Q: An arginine in a loop near the target's C-terminus meets two glutamates of the starting nanobody. The target is a bacterial DUF3052 domain-containing protein: MPKPAGYSGKPLWQKLGLKPGMSCLPLNSPGPYQALVDGAQDIDFVEKGPADLVHLFCPLRADLEAGIGPALAHVSPGGMLWVSWPKKSSALFRDLTEDMLREIILPTGWVDVKVCAVDSDWSGLKFLRRKTR

The nanobody starts as: QVQLVESGGGLVQAGGTLKLSCAASGSISIIYEMAWYRQAPGKQRELVASIDYFGTTDYADSVKGRFTISKDNAENTLYLRMNSLKPEDTAVYYCKAEAPDDDDLYDYWGQGTQVTVSS

Predicted complex (target, then binder):
């Protein structure tokens, strides 16, 4: 059973912005994704885009480099991308840092707007498509 | 929320130099882009120069080679050094910042500073 993220006690599905009627595409989830978001109502978990929320898990920098393009292609217009990577305090941590997420993702025209803990091992960043000038 | 305050405007003769400043304050986590816009009377607000998170700059054609945008991340301050000023540069200059707030992405604007270039 995953721990609540942060000190607020809010369930993960709420922190991620899952809302009834949304489609959700987890990519490379380290375990059963629906267990992480237990309590979410009326979510269409799909195996292929387009999806309103795509959640990409990346253990390594190489996983992010390979996965970000396909992940963004799955996001519906107006949708969001969550990217998760191991916390530095986790035994799962290798080489992927929060600054590297920005280094790799910001050039695509997507920017992070929110951080949250997914569980004791994984952090997450929410990305939205930049507004045009 | 991010608050932007411009300064450094004023009256200058053609050929002169001004340096505009824009101080950002408030609940600042990350600013993804900062920019200067200007609006002359009767005209639409137009982009003058921008600088993104990586320090990459872009300039309107009308100011290339004369204006330089820069920022000081330690002071959260954006600058515009304007050289070789012309009467057509006369406008209110606005600072803009693109930054996250309340789980979304917003544009924040300053109140503007007047630049007047006399012949």
């Amino acid at each position: 059973m995953p721990k609540p993220a942060g000190y607020s006690g809010k369930p993960l599905w709420q922190k991620l912005g899952l809302k009834p009627g949304m489609s959700c595409l987890p990519l490379n989830s380290p375990g059963p994704y629906q267990a992480l978001v237990d309590g979410a109502q009326d979510i269409d978990f799909v195996e292929k885009g387009p999806a309103d929320l795509v959640h990409l898990f990346c253990p390594l920098r190489a996983d992010l480099e390979a996965g970000i393009g396909p992940a963004l292609a799955h996001v519906s217009p107006g949708g969001m991308l969550w990217v998760s990577w191991p916390k530095k305090s986790s035994a799962l941590f290798r080489d992927l840092t929060e600054d590297m997420l920005r280094e790799i993702i910001l050039p695509t025209g997507w920017v992070d707007v929110k951080v949250c803990a997914v569980d004791s091992d994984w952090s997450g960043l929410k990305f939205l498509r930049r507004k045009t000038r | 929320q991010v608050q932007l305050v411009e300064s450094g405007g004023g009256l200058v003769q053609a050929g002169g130099t001004l340096k505009l400043s824009c101080a950002a304050s408030g609940s600042i986590s990350i600013i993804y882009e900062m920019a200067w816009y200007r609006q002359a009377p009767g005209k639409q607000r137009e982009l003058v120069a921008s600088i993104d998170y990586f320090g990459t700059t872009d300039y309107a054609d009308s100011v290339k080679g004369r204006f330089t945008i820069s920022k000081d991340n330690a002071e959260n301050t954006l600058y515009l050094r304007m050289n070789s000023l012309k009467p057509e540069d006369t406008a209110v200059y606005y600072c803009k910042a693109e930054a996250p707030d309340d789980d979304d992405l917003y544009d924040y604007w300053g109140q503007g500073t007047q630049v007047t270039v006399s012949s």

How should I read the swaps made to it?

A: Every gain, loss and structure here is a computational estimate, not a measurement. Each variant is built on and compared with the incumbent, the best design so far. Numbering runs sequentially along each chain, without an antibody scheme.

Q: What does glutamate 33 to leucine do in CDR1?

A: Predicted binding is reduced. Glu33 forms salt bridges with target Arg130 and Arg133, which neutral leucine cannot make, and the variant has no reliable placement.

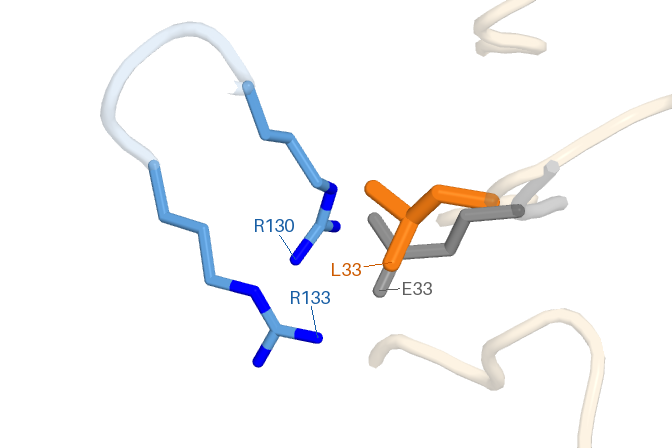
Glutamate 33 to leucine beside Arg130 and Arg133, with the old side chain gray, the new orange and target residues blue. Throughout, dashed lines are the polar contacts of just the one model drawn; the text follows the consensus of the predictions, so the two can differ.

Q: And aspartate 103 to threonine, in CDR3?

A: It ranks worse. Asp103 pairs with target Lys114, and its backbone hydrogen-bonds to target Lys126. Threonine removes the charge and adds a branch near the backbone; with the pose uncertain, either could matter.

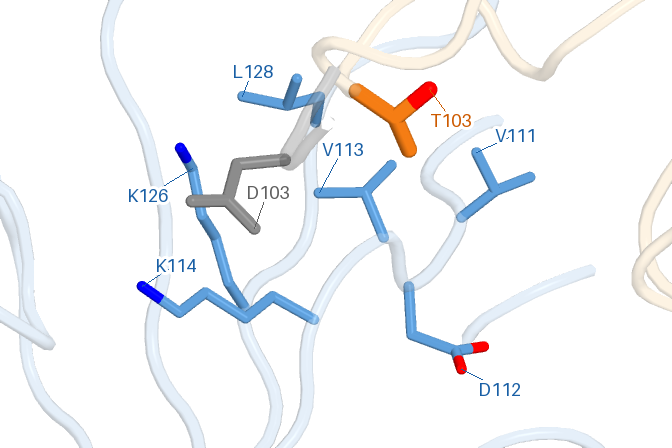
Aspartate 103 to threonine, overlaid on the earlier pose, near target Lys114 and Lys126.

Q: What about isoleucine 30 to valine, in CDR1?

A: This ranks better and becomes the incumbent. Ile30 rests against target Arg102, whereas the smaller valine makes no lasting contact, so the contacts don't explain the gain.

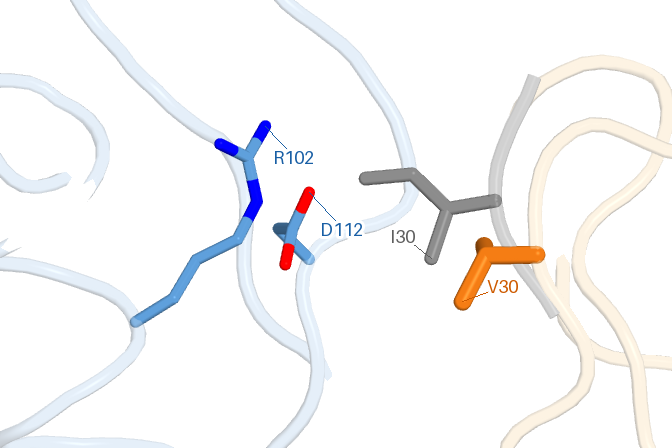
Isoleucine 30 to valine, with target Arg102 and Asp112.

Q: Tyrosine 32 to isoleucine, in the same loop?

A: That is expected to be a weaker binder. Tyr32 lies against target Leu106 and Val111 and hydrogen-bonds to Asp112. Isoleucine gets no dependable pose; its shape may fit poorly.

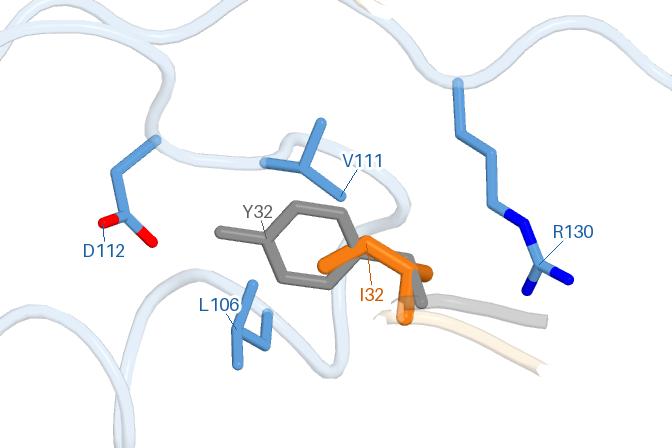
Tyrosine 32 to isoleucine, with target Leu106, Val111 and Asp112.

Q: Suppose tyrosine 32 to threonine comes with phenylalanine 54 to isoleucine, in CDR2?

A: Predicted binding is greatly reduced. Phe54 covers target Leu106 and Pro107, beside the patch under binder Tyr32. Removing both rings plausibly costs hydrophobic packing, but the placement is unclear and neither swap is isolated.

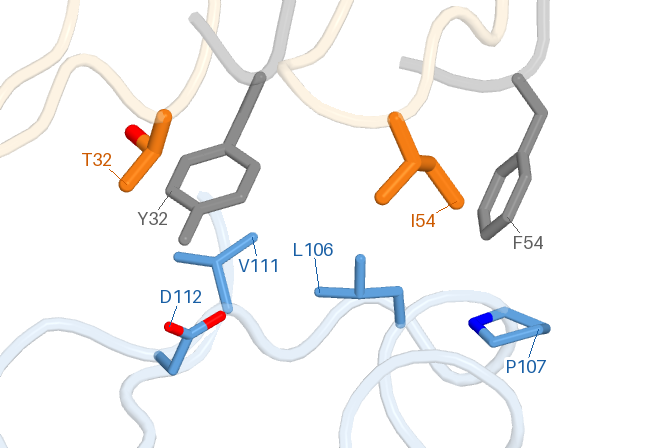
Tyrosine 32 to threonine and phenylalanine 54 to isoleucine, with target Leu106, Pro107 and Val111.

Q: How does aspartate 103 to tyrosine fare?

A: It ranks far worse, with no trustworthy pose. Tyrosine cannot keep the salt bridge to target Lys114, and its bulk may crowd the loop's approach to target Lys126.

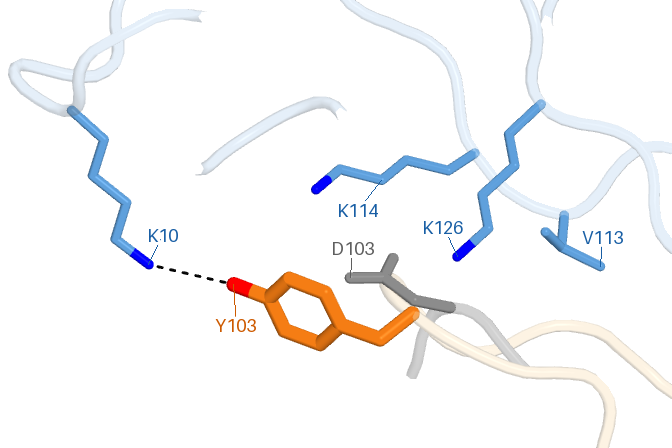
Aspartate 103 to tyrosine, near target Lys10, Lys114 and Lys126.

Q: Lysine 96 to tryptophan, at the base of CDR3?

A: The swap is computed to be highly unfavorable. Lys96 has no persistent target contact and the variant's placement is unresolved, so the contacts offer no explanation.

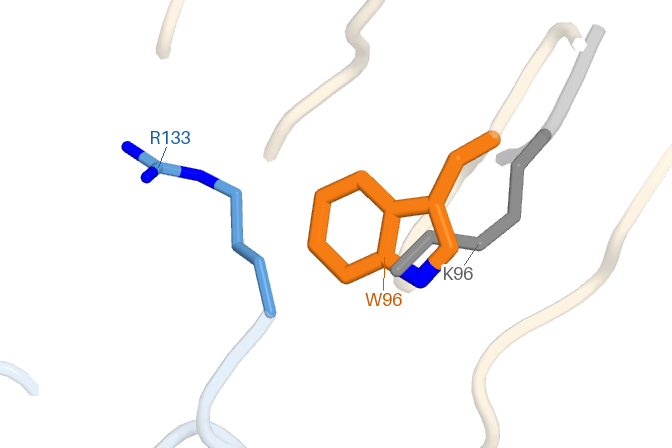
Lysine 96 to tryptophan, with target Arg133.

Q: What happens with aspartate 104 to phenylalanine, also in CDR3?

A: It is a much poorer predicted binder. Asp104 only grazes target Val113 and Leu128. A ring might seem suited to those nonpolar neighbors, yet no clear pose emerges; negative charge may matter near this basic site.

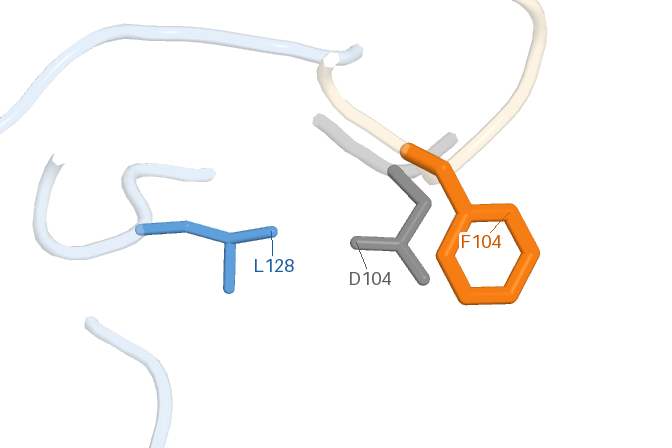
Aspartate 104 to phenylalanine, beside target Leu128.

Q: And aspartate 107 to tyrosine, further along CDR3?

A: Predicted binding is sharply reduced. Asp107 just brushes target Lys131. Tyrosine would forfeit any attraction to that lysine, though its own position is uncertain.

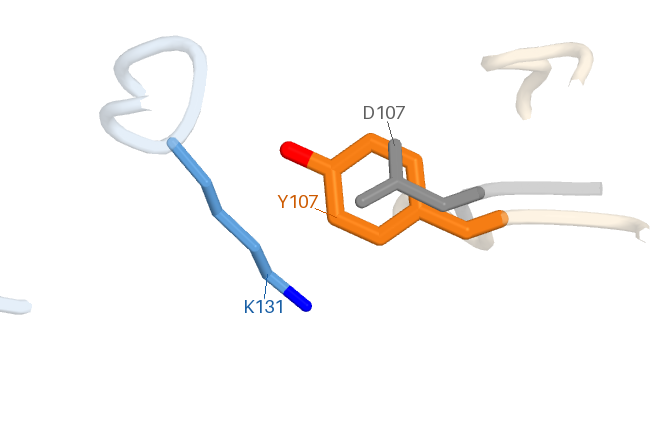
Aspartate 107 to tyrosine, beside target Lys131.

Q: What of tyrosine 53 to arginine, in CDR2, with aspartate 104 to arginine?

A: Together they rank far worse. Tyr53 leans on target Leu106, while binder Asp104 makes only glancing contact. Added positive charge may be repelled by the basic surface, but there is no firm pose, and blame cannot be divided.

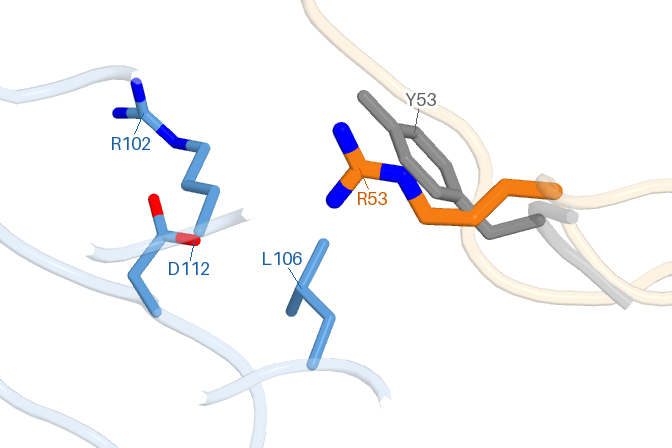
Tyrosine 53 to arginine, overlaid on the earlier pose, near target Arg102, Leu106 and Asp112.

Q: Tyrosine 32 to isoleucine together with glutamate 33 to arginine?

A: This is expected to be a much weaker binder, and it cannot be placed reliably. The isoleucine alone costs less, suggesting further harm from putting arginine where an acid pairs with target Arg130 and Arg133.

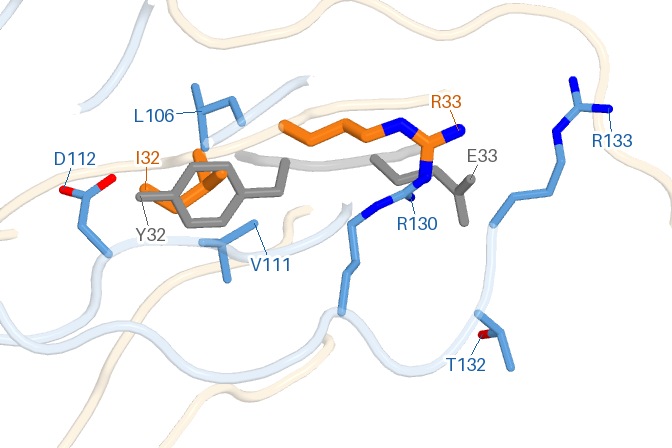
Tyrosine 32 to isoleucine and glutamate 33 to arginine, with target Val111, Arg130 and Arg133.

Q: How about aspartate 58 to asparagine, in CDR2, plus aspartate 107 to glutamate?

A: The pair is computed to be strongly unfavorable, leaving the pose in doubt. In the incumbent, these aspartates only skim target Arg133 and Lys131, respectively. One swap removes a charge and the other lengthens a side chain, but such light contacts hardly explain the loss.

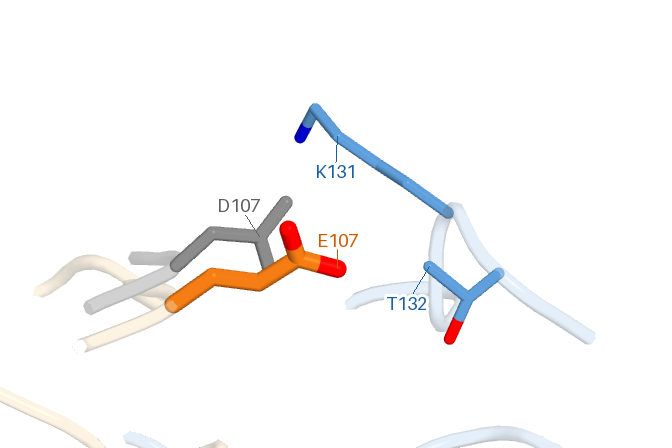
Aspartate 107 to glutamate, near target Lys131 and Thr132.

Q: Aspartate 103 to glycine with leucine 105 to arginine, both in CDR3?

A: Predicted binding is improved, and both join Val30 in the incumbent. Gly103 gives up the salt bridge to target Lys114 but keeps the backbone hydrogen bond to Lys126. Binder Leu105 touches target Val111 and Arg130, with a backbone hydrogen bond to Lys131. Its replacement lies along target Val111, Leu128 and Lys131 and hydrogen-bonds to the Arg129 backbone.

Arginine's long stem and hydrogen-donating tip may suit this spot, though neither swap can be credited alone. Elsewhere, binder Tyr32 trades a hydrogen bond to target Asp112 for packing, binder Tyr53 reaches target Arg102, and binder Glu98 loses its bond to the target's Lys131 backbone.

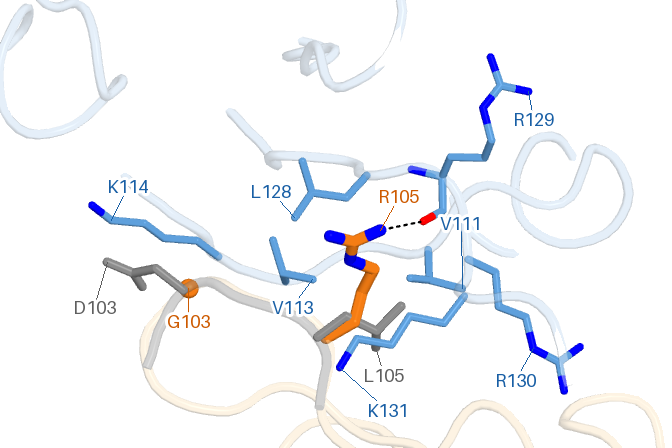
Leucine 105 to arginine and aspartate 103 to glycine, with target Val111, Lys114, Leu128 and Arg129.

Q: What does serine 50 to lysine do in CDR2?

A: It ranks far worse. Ser50 lightly touches target Arg133, while lysine finds no steady partner. The pose shifts and binder Glu33 loses its salt bridge to that arginine, perhaps because the new charge repels it.

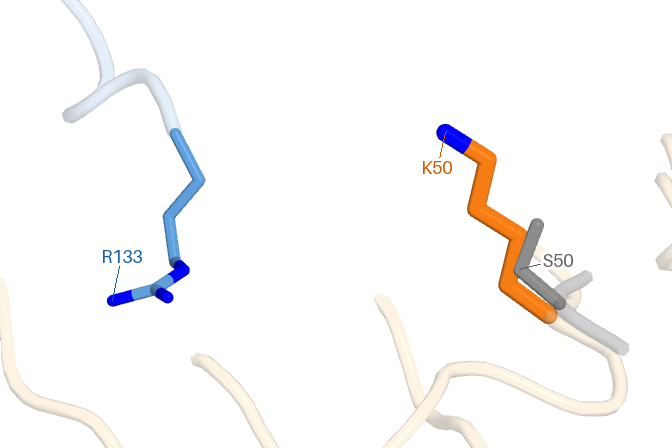
Serine 50 to lysine, with target Arg133.

Q: And glutamate 98 to phenylalanine, in CDR3?

A: The result is a far poorer predicted binder, without a convincing pose. Glu98 forms a salt bridge with target Arg130, which an uncharged ring cannot replace.

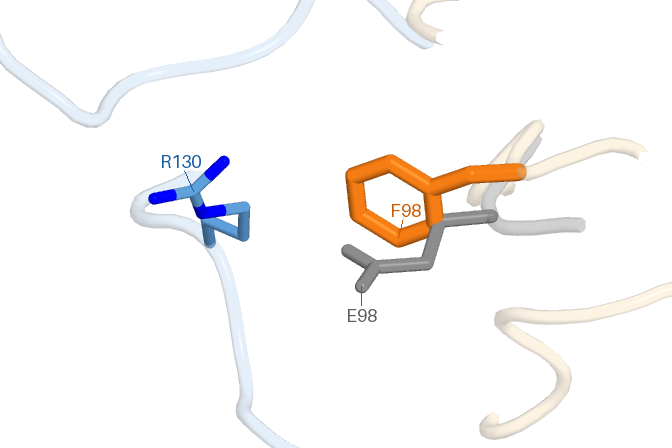
Glutamate 98 to phenylalanine, beside target Arg130.

Q: What about tyrosine 32 to leucine?

A: This is expected to be a much stronger binder, and it becomes the incumbent. Tyr32 contacts target Val111 and Asp112, hydrogen-bonding to the latter's backbone; leucine instead nestles against target Val111, Leu128 and Arg130 as the pose shifts. Binder Asp52 gains a salt bridge with target Arg130, binder Tyr53 moves from target Arg102 and Leu106 to Val111, and binder Phe54 leaves target Pro107.

Leucine branches further from the backbone than isoleucine, which may explain their different outcomes, although the surrounding designs also differ.

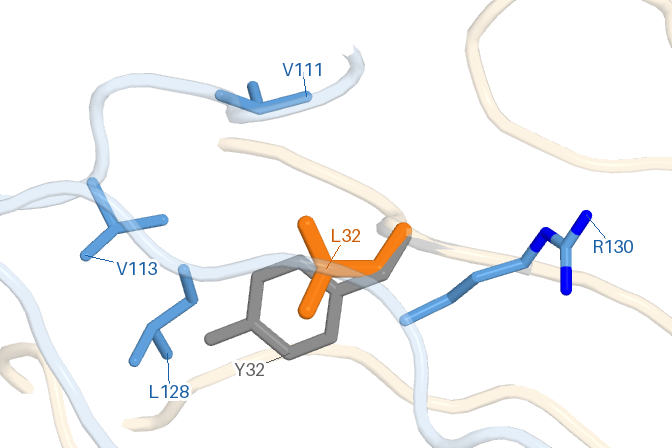
Tyrosine 32 to leucine, with the old binder overlaid on the new pose, near target Val111, Leu128 and Arg130.

Q: Leucine 32 to isoleucine, combined with arginine 105 to serine?

A: Predicted binding is heavily reduced, and the placement becomes uncertain. In the incumbent, Arg105 hydrogen-bonds to the backbones of target Gly78, Gly79 and Arg129. Serine is probably too short to span them, and isoleucine may disturb the packing around target Val111; their effects cannot be separated.

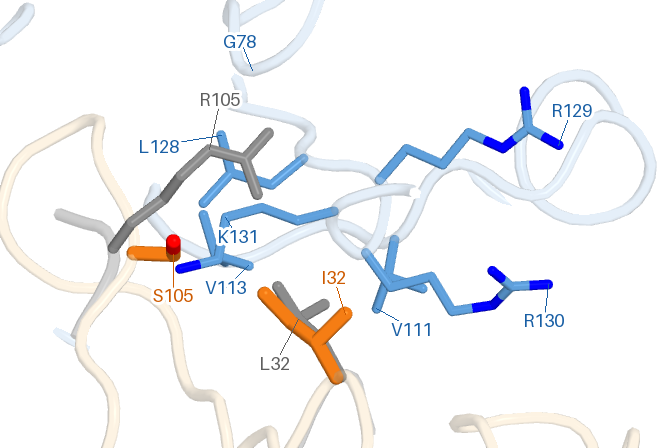
Arginine 105 to serine and leucine 32 to isoleucine, overlaid on the earlier pose, near target Gly78, Val111 and Arg129.

Q: And tyrosine 53 to tryptophan?

A: It is computed to be very unfavorable. Tyr53 now sits against target Val111, where a larger ring may not fit, though no reliable pose confirms this.

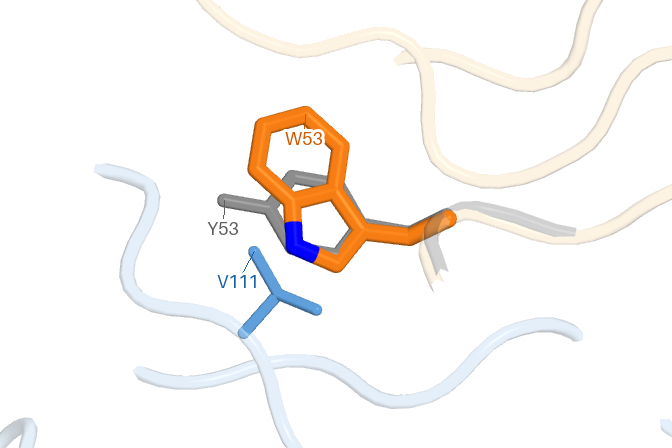
Tyrosine 53 to tryptophan, overlaid on the earlier pose, beside target Val111.

Q: Which design is best overall?

A: The one carrying isoleucine 30 to valine, tyrosine 32 to leucine, aspartate 103 to glycine and leucine 105 to arginine. It ranks far better than the start, with a confidently predicted interface: QVQLVESGGGLVQAGGTLKLSCAASGSISVILEMAWYRQAPGKQRELVASIDYFGTTDYADSVKGRFTISKDNAENTLYLRMNSLKPEDTAVYYCKAEAPDDGDRYDYWGQGTQVTVSS

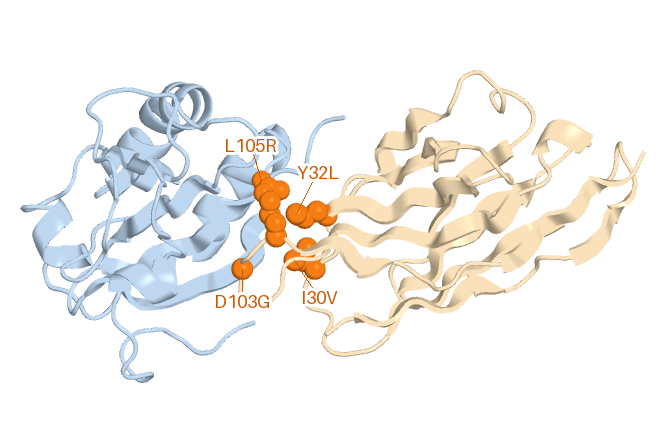
The final complex, with the target pale blue, the binder pale orange and side chains that differ from the start as orange spheres.

Q: So what does this target want from a binder?

A: The predictions favor a fitted hydrophobic center surrounded by acids. Binder Val30, Leu32, Tyr53, Phe54 and Pro100 cover the patch formed by target Leu106, Val111, Val113 and Leu128. Around it, binder Glu33 and Asp52 pair with target Arg130, with the glutamate also reaching Arg133, while binder Asp102, Asp104 and Asp107 meet target lysines. Binder Glu98 and Arg105 hydrogen-bond to the target's backbone, and that arginine is favored together with glycine at 103.

They disfavor removing the acids at binder positions 33, 98, 104 and 107, isoleucine at 32, threonine or tyrosine at 103, and tryptophan at 53 or 96. They also argue against new positive charge facing target Arg130 and Arg133.